The surface this nanobody covered was mostly β-sheet: an exposed strand running into the target's C-terminal tail, plus neighboring strands with a mix of acidic and hydrophobic side chains. The target was thymidylate kinase from Pseudomonadota, possibly just one domain of it. All structures and binding effects described here were predicted by computation, and none was measured.

Target sequence: MDIDSAAEEYHKKNISEAIIEPSPNGNGWHVLFHKTDGDMVTLTDHGGHEKLYHTLDHATEVLQSAGIKTIRVEEHF

Starting nanobody (VHH): QVQLVESGGGLVQAGDSLRVSCAGSGFSISSSIMGWFRQAPGKEREFVASITTIGSIYYADSVRGRFTISRDNAESMMYLQMNSLKPEDTAVYYCAAKLPVLRDGVIFYRTVYWGQGTQVTVSS

Predicted complex (target, then binder):
Amino acid sequence: MDIDSAAEEYHKKNISEAIIEPSPNGNGWHVLFHKTDGDMVTLTDHGGHEKLYHTLDHATEVLQSAGIKTIRVEEHF
Amino acid sequence: QVQLVESGGGLVQAGDSLRVSCAGSGFSISSSIMGWFRQAPGKEREFVASITTIGSIYYADSVRGRFTISRDNAESMMYLQMNSLKPEDTAVYYCAAKLPVLRDGVIFYRTVYWGQGTQVTVSS
Repeated sequence: MDIDSAAEEYHKKNISEAIIEPSPNGNGWHVLFHKTDGDMVTLTDHGGHEKLYHTLDHATEVLQSAGIKTIRVEEHF
Repeated sequence: QVQLVESGGGLVQAGDSLRVSCAGSGFSISSSIMGWFRQAPGKEREFVASITTIGSIYYADSVRGRFTISRDNAESMMYLQMNSLKPEDTAVYYCAAKLPVLRDGVIFYRTVYWGQGTQVTVSS
């Protein structure tokens, strides 16, 4: 799901929160959306490739700029 | 008052299985990042396993395939099933929790709470 689609679904109440966590694939942060039906979907670019952010601040800013206000950051120990 | 209490440690033989438990009170296990650490004599405390609020699970390489972390949110319990135990698994096992903190409209998990630990001893 790209960011524009995620923003639309969030405003429709189809996404309850965004979750930022360390990517299992290396150095960086990825974003998951928790859908109100219980499913999880990954933030992608418009081509369907997973978005990976170098910093937590950048991932947070992208979500906030899109109007997604329910943000959770899950860091590893 | 956040409390974490480990139980189920003991003395076992190499190759045996053992399950250690962590009872959490004063917070929600389902809303927390939960983990297991261990500390052997003369060594630093090391990561063993963790489970996130969305159910993502991570293991240290030394235990992958032998240990299984799980939680029971209804009973406020976390478990570590330890199979194929080796003498090098001998340690005090600690449960840990990272609780949610709201900061500037964003929920973070920074503060770590620790249990008192349970001794696991694996004899050869």

Numbering runs sequentially along each chain, with no antibody scheme. In the starting model, CDR3 lay along the exposed strand, with the binder's Ile107 hydrogen-bonded backbone to backbone with the target's Ile71 and Val73. The target's terminal Phe77 sat among the binder's Ile33, Phe37, Ser50, Ala96, Lys98 and Val112. Each step modified the template, meaning the best design up to that point, and was compared with it.

The first step combined S56Y in CDR2 with Y109I in CDR3, and it ranked far lower. Tyr56 rested against the target's Glu21, which serine had only grazed. Ile109 made a backbone hydrogen bond with the target's Val73 but gave up the tyrosine's hydrogen bond to Arg72. Losing that polar contact may have hurt, although the two substitutions were not tested separately.

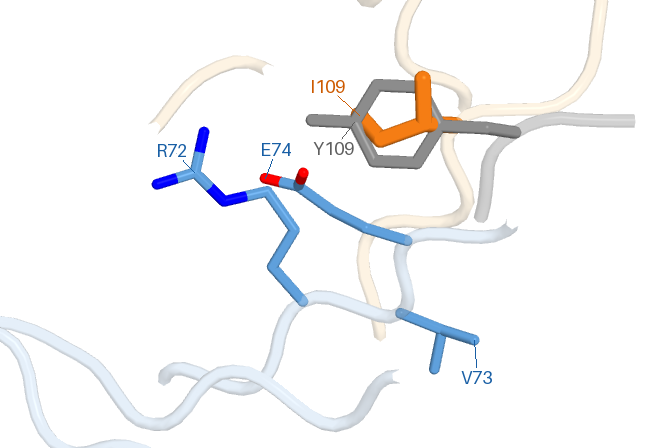
Y109I beside the target's Arg72, Val73 and Glu74, with the old side chain gray, the new one orange and target residues blue. Throughout, dashed lines are the polar contacts of just the one model drawn; the description keeps to bonds found in a majority of the models.

G35P in CDR1 with T53N in CDR2 was strongly disfavored by the calculation. No reliable binding pose emerged, so the new contacts were unknown. In the template, Gly35 had lain at the edge of the target's Phe77, and Thr53 had hydrogen-bonded to its Glu74. Proline could have disturbed the nanobody's own strand, but asparagine may have contributed too.

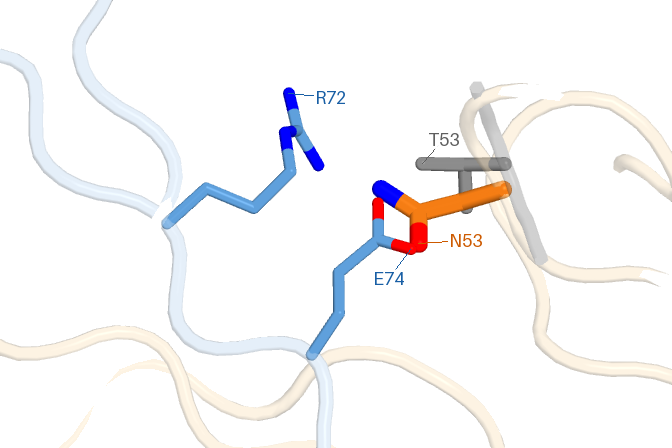
T53N, with the variant laid onto the earlier design's pose, near the target's Arg72 and Glu74.

On its own, Y109E was predicted to bind much more weakly, and the model could not place it with confidence. Tyr109 had hydrogen-bonded to the target's Arg72 while lying against Val73 and Glu74. Glutamate might look like a good partner for that arginine, but it removed the ring and probably brought negative charge too close to Glu74.

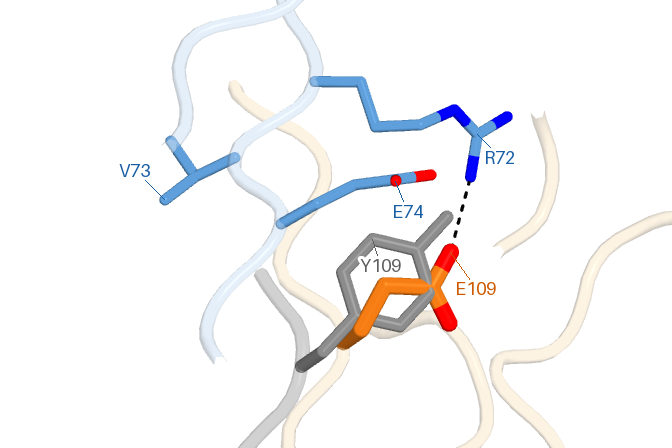
Y109E with the target's Arg72, Val73 and Glu74.

R110K in CDR3 ranked about level with the template and was not kept. Both side chains only brushed the target's Glu75, so exchanging one positive residue for another changed little.

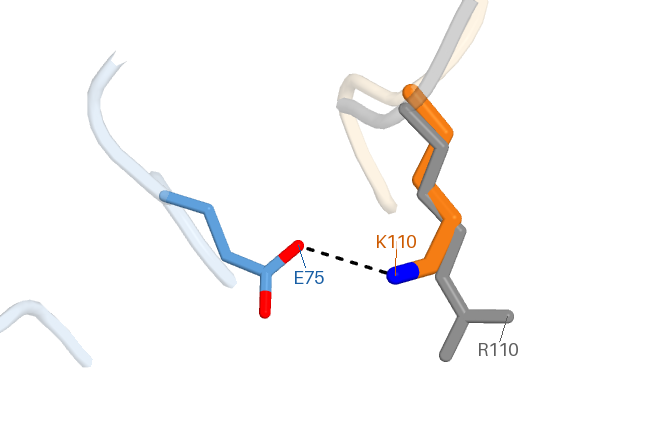
R110K beside the target's Glu75.

Pairing A97I with Y109D, both in CDR3, underperformed badly in silico. There was no trustworthy pose to inspect. The binder's Ala97 had been marginal to the target's Phe77, whereas Tyr109 had engaged Arg72, Val73 and Glu74. The result fitted the idea that an acid was unwelcome at 109, though the bulkier Ile97 could also have been responsible.

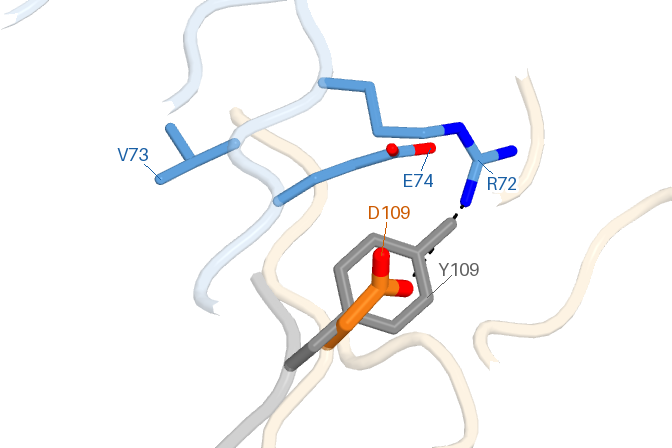
Y109D with the target's Arg72, Val73 and Glu74.

The next step, G35F with T53I, ranked far below the template. Again the complex could not be modelled confidently. Isoleucine lacked the hydroxyl that Thr53 had offered the target's Glu74, and a ring at 35 may have crowded the space for the target's Phe77. Neither explanation was tested alone.

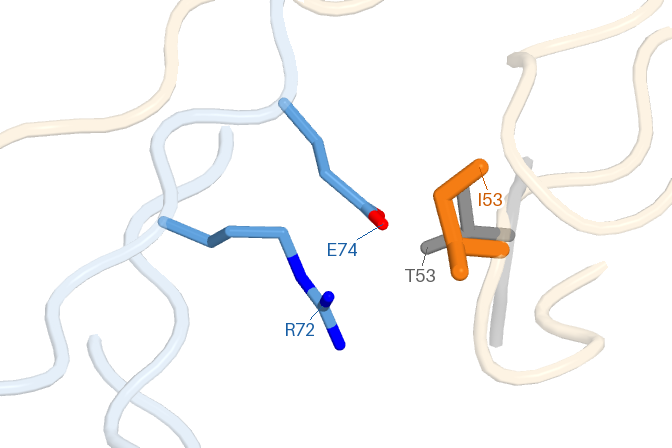
T53I near the target's Arg72 and Glu74.

I33F in CDR1 was predicted to bind more weakly. Phe33 kept the isoleucine's contacts with the target's Glu74 and Phe77 and also reached Glu75. However, the binder's Thr53 lost its packing and its backbone hydrogen bond with Glu74. The larger ring seemed to gain contact at a neighbor's expense.

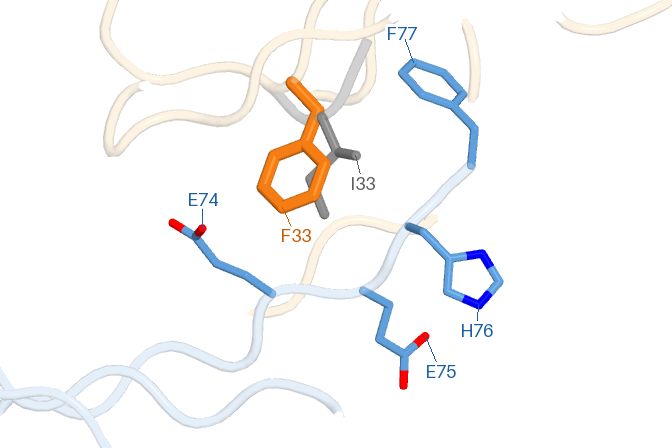
I33F among the target's Glu74, Glu75, His76 and Phe77.

S56R was favored by the calculation and became the new template. Where serine had hardly reached the target's Glu21, arginine lay against it and formed a salt bridge. A long, positive side chain suited this acid on a neighboring strand, apparently enough to outweigh the loss of the backbone hydrogen bond from the binder's Thr53 to Glu74.

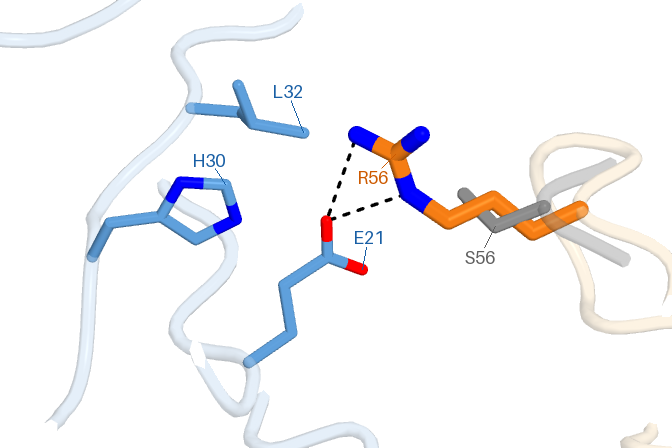
S56R with the target's Glu21, His30 and Leu32.

With Arg56 in place, Y58H in CDR2 and V112F in CDR3 left the ranking essentially unchanged. His58 stayed against the target's His76 and added a hydrogen bond to it, while Phe112 touched Phe77 as valine had. The extra bond and larger ring brought no net predicted benefit, and neither was carried forward.

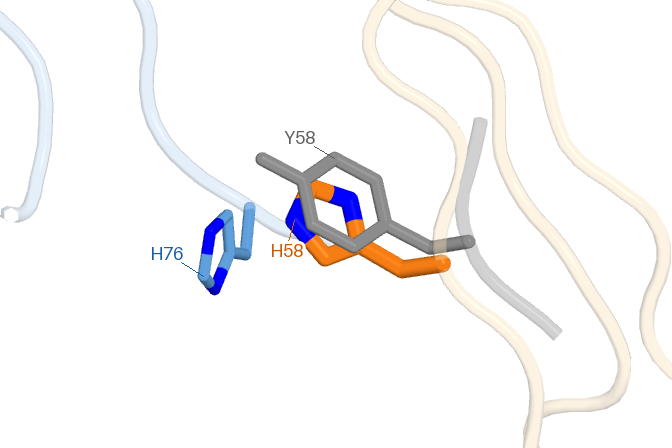
Y58H beside the target's His76.

V112A also performed about as well as the template in silico and was set aside. Alanine nearly lost touch with the target's Phe77. Elsewhere, the binder's Lys98 lost its hydrogen bond to the His76 backbone, and Arg110 lost a salt bridge with Glu75. The contacts did not explain why this cost so little, but position 112 appeared tolerant of size.

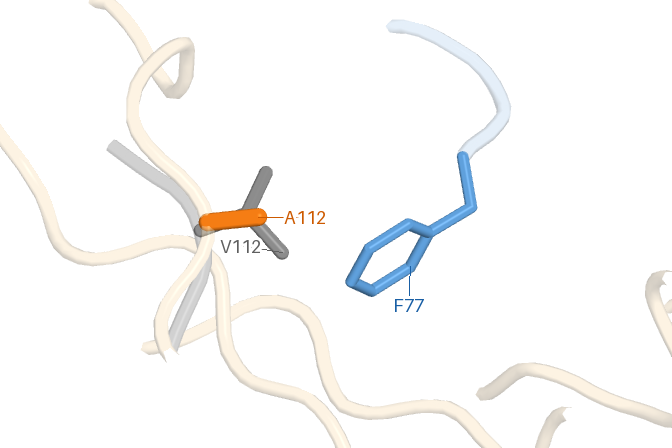
V112A beside the target's Phe77.

For T53L with A97H, the calculation showed no clear preference, so the template stayed. Leu53 gave up threonine's hydrogen bond to the target's Glu74 but lay against both Glu74 and Arg72. His97 made no lasting target contact, and the binder's Arg56, Tyr58 and Tyr109 each lost some packing. Threonine's hydroxyl was evidently dispensable here, which cast suspicion on position 35 in the earlier paired substitutions.

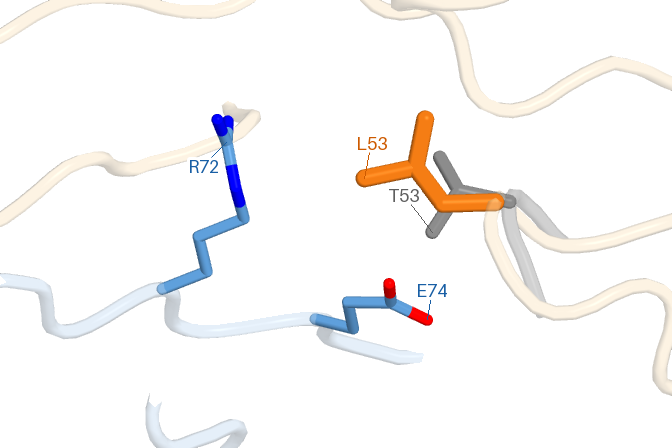
T53L with the target's Arg72 and Glu74.

T52R in CDR2 together with I107L in CDR3 ranked lower. Thr52 had only skimmed the target's Glu74, whereas Arg52 hydrogen-bonded to His76 and the Glu75 backbone. Leu107 preserved the backbone pairing with the target's Ile71 and Val73 and the contact with Arg72. The binder's Arg56 no longer packed against Glu21, but the contacts gave no clear reason for the drop.

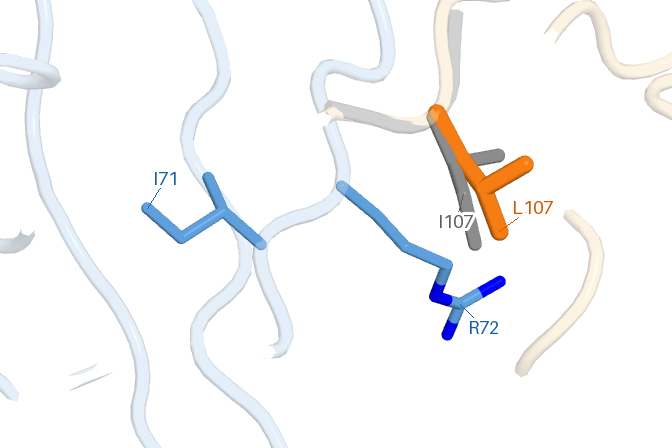
I107L beside the target's Ile71 and Arg72.

Combining T53R with D104Y in CDR3 outperformed the template in silico, and both were carried forward. Thr53 had hydrogen-bonded to the target's Glu74, while Arg53 formed salt bridges with both Glu74 and Glu17. It also lay against the target's Arg72, a like charge that the nearby acids presumably offset. The binder's Lys98 gained a hydrogen bond to the Glu75 backbone, and Arg56 lost packing with Glu21. Position 104 remained at the fringe of the target's helical Gln64, making Arg53 the likelier contributor.

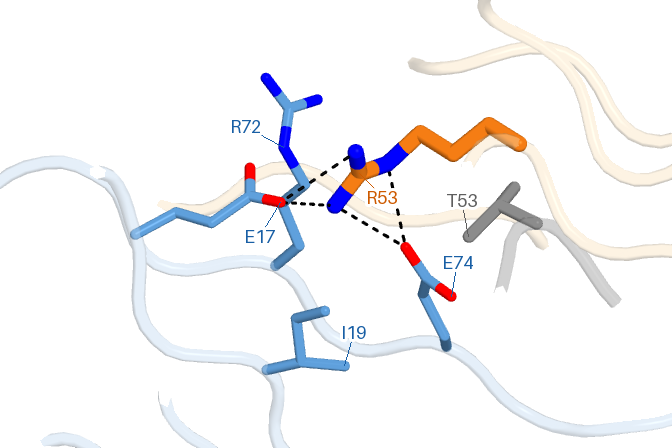
T53R among the target's Glu17, Ile19, Arg72 and Glu74.

Y104N with Y109H was predicted to bind more tightly and took over as the template. Asn104 made no persistent target contact. His109 kept the tyrosine's hydrogen bond to the target's Arg72 and its contact with Glu74, and added backbone hydrogen bonds with Val73 and Glu75. The binder's Arg110 settled against Glu75, while Ser50 lost contact with Phe77. A smaller polar ring may have let CDR3 pair further along the strand, though its effect was not separated from that of Asn104.

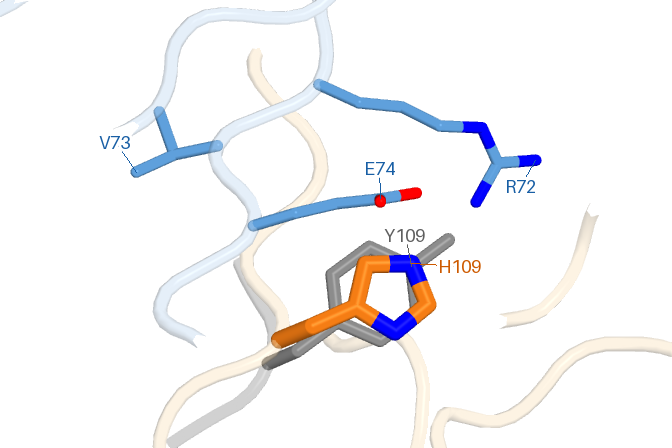
Y109H along the target's Arg72, Val73 and Glu74.

R53T, which restored the starting residue, was disfavored by the calculation. Threonine hydrogen-bonded to the target's Glu74 but could not replace the salt bridges with Glu17 and Glu74. The binder's His109 also lost its backbone bonds with Val73 and Glu75, and new contacts from Ser50, Tyr58 and His109 did not compensate. This single substitution showed that Arg53 mattered to the prediction in this template, perhaps partly by supporting the strand pairing.

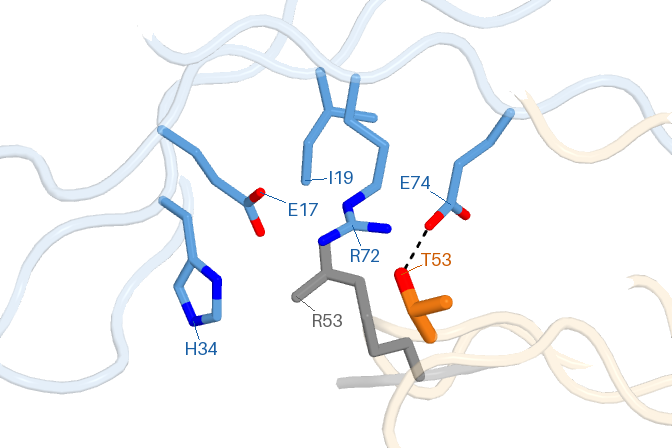
R53T with the target's Glu17, Ile19, His34, Arg72 and Glu74.

R53T combined with Y58R also underperformed in silico. Arg58 lay against the target's His76, which Tyr58 only grazed in this template, and the binder's Ser50, Thr52 and Thr53 made hydrogen bonds to His76 or Glu74. But the Arg53 salt bridges were gone, along with the backbone bonds from Lys98 to the target's Glu75 and from His109 to Val73. Restoring the charge elsewhere in CDR2 was not enough, suggesting that its placement mattered.

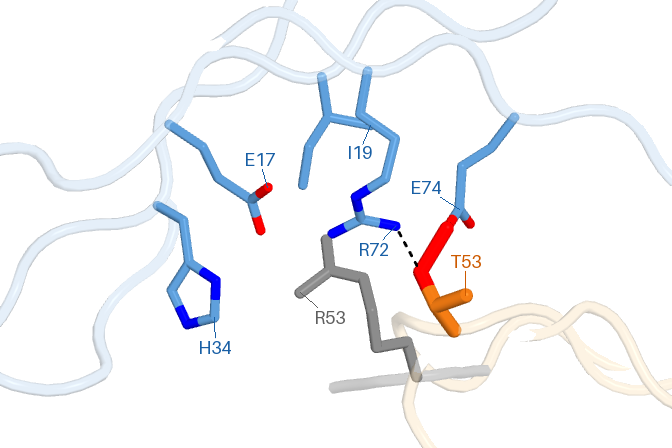
R53T, from the variant also carrying Y58R, with the target's Glu17, Ile19, His34, Arg72 and Glu74.

V106G with I107W, both in CDR3, was predicted to bind far more weakly. Trp107 retained the backbone bonds with the target's Ile71 and Val73 and the contact with Arg72, but Gly106 lost most of valine's contact with Ile71. Lost hydrophobic packing, a floppier loop or the bulk of tryptophan could each have contributed.

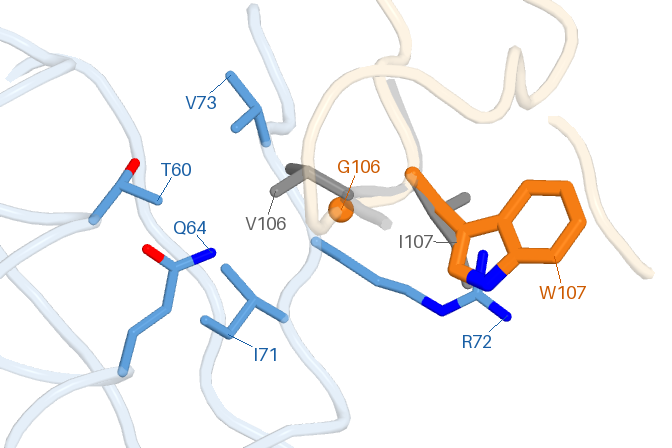
I107W and V106G near the target's Thr60, Gln64, Ile71, Arg72 and Val73.

The best design overall carried T53R, S56R, D104N and Y109H. It ranked far higher than the starting nanobody, and its interface was predicted with confidence.

Final sequence: QVQLVESGGGLVQAGDSLRVSCAGSGFSISSSIMGWFRQAPGKEREFVASITRIGRIYYADSVRGRFTISRDNAESMMYLQMNSLKPEDTAVYYCAAKLPVLRNGVIFHRTVYWGQGTQVTVSS

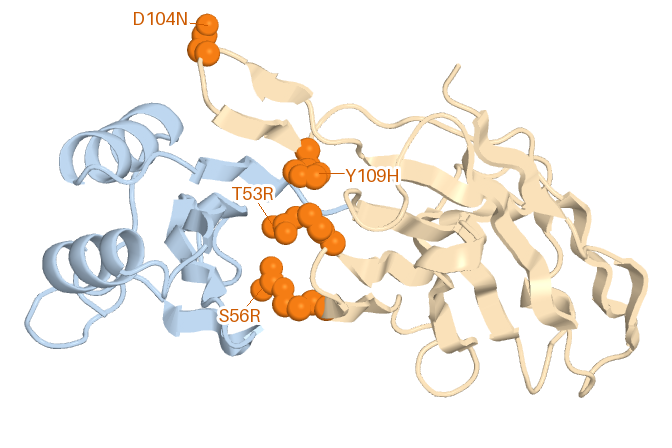
The whole final complex, with the target pale blue, the binder pale orange and side chains that differ from the start as orange spheres.

Taken together, the predictions favored a binder that paired its CDR3 backbone with the target's strand from Ile71 to Glu75. That stretch of CDR3 held hydrophobic Val106, Ile107 and Phe108, followed at 109 by a ring able to hydrogen-bond to the target's Arg72, histidine in the best design. The target's Phe77 stayed enclosed by the binder's Ile33, Phe37, Phe47, Ala96, Lys98 and Val112, though 112 tolerated other sizes. The best-supported gains came from long, positive CDR2 side chains aimed at specific target acids: Arg56 at Glu21, and Arg53 at Glu17 and Glu74.

The predictions argued against an acid at binder position 109 and an aromatic ring at 33. Less certainly, since these substitutions came in pairs, they also argued against replacing Gly35, placing arginine at 52 or leucine at 107, and combining glycine at 106 with tryptophan at 107. Extra contacts around the target's His76 brought no evident gain, so the calculations favored matching its glutamates while keeping the strand pairing intact.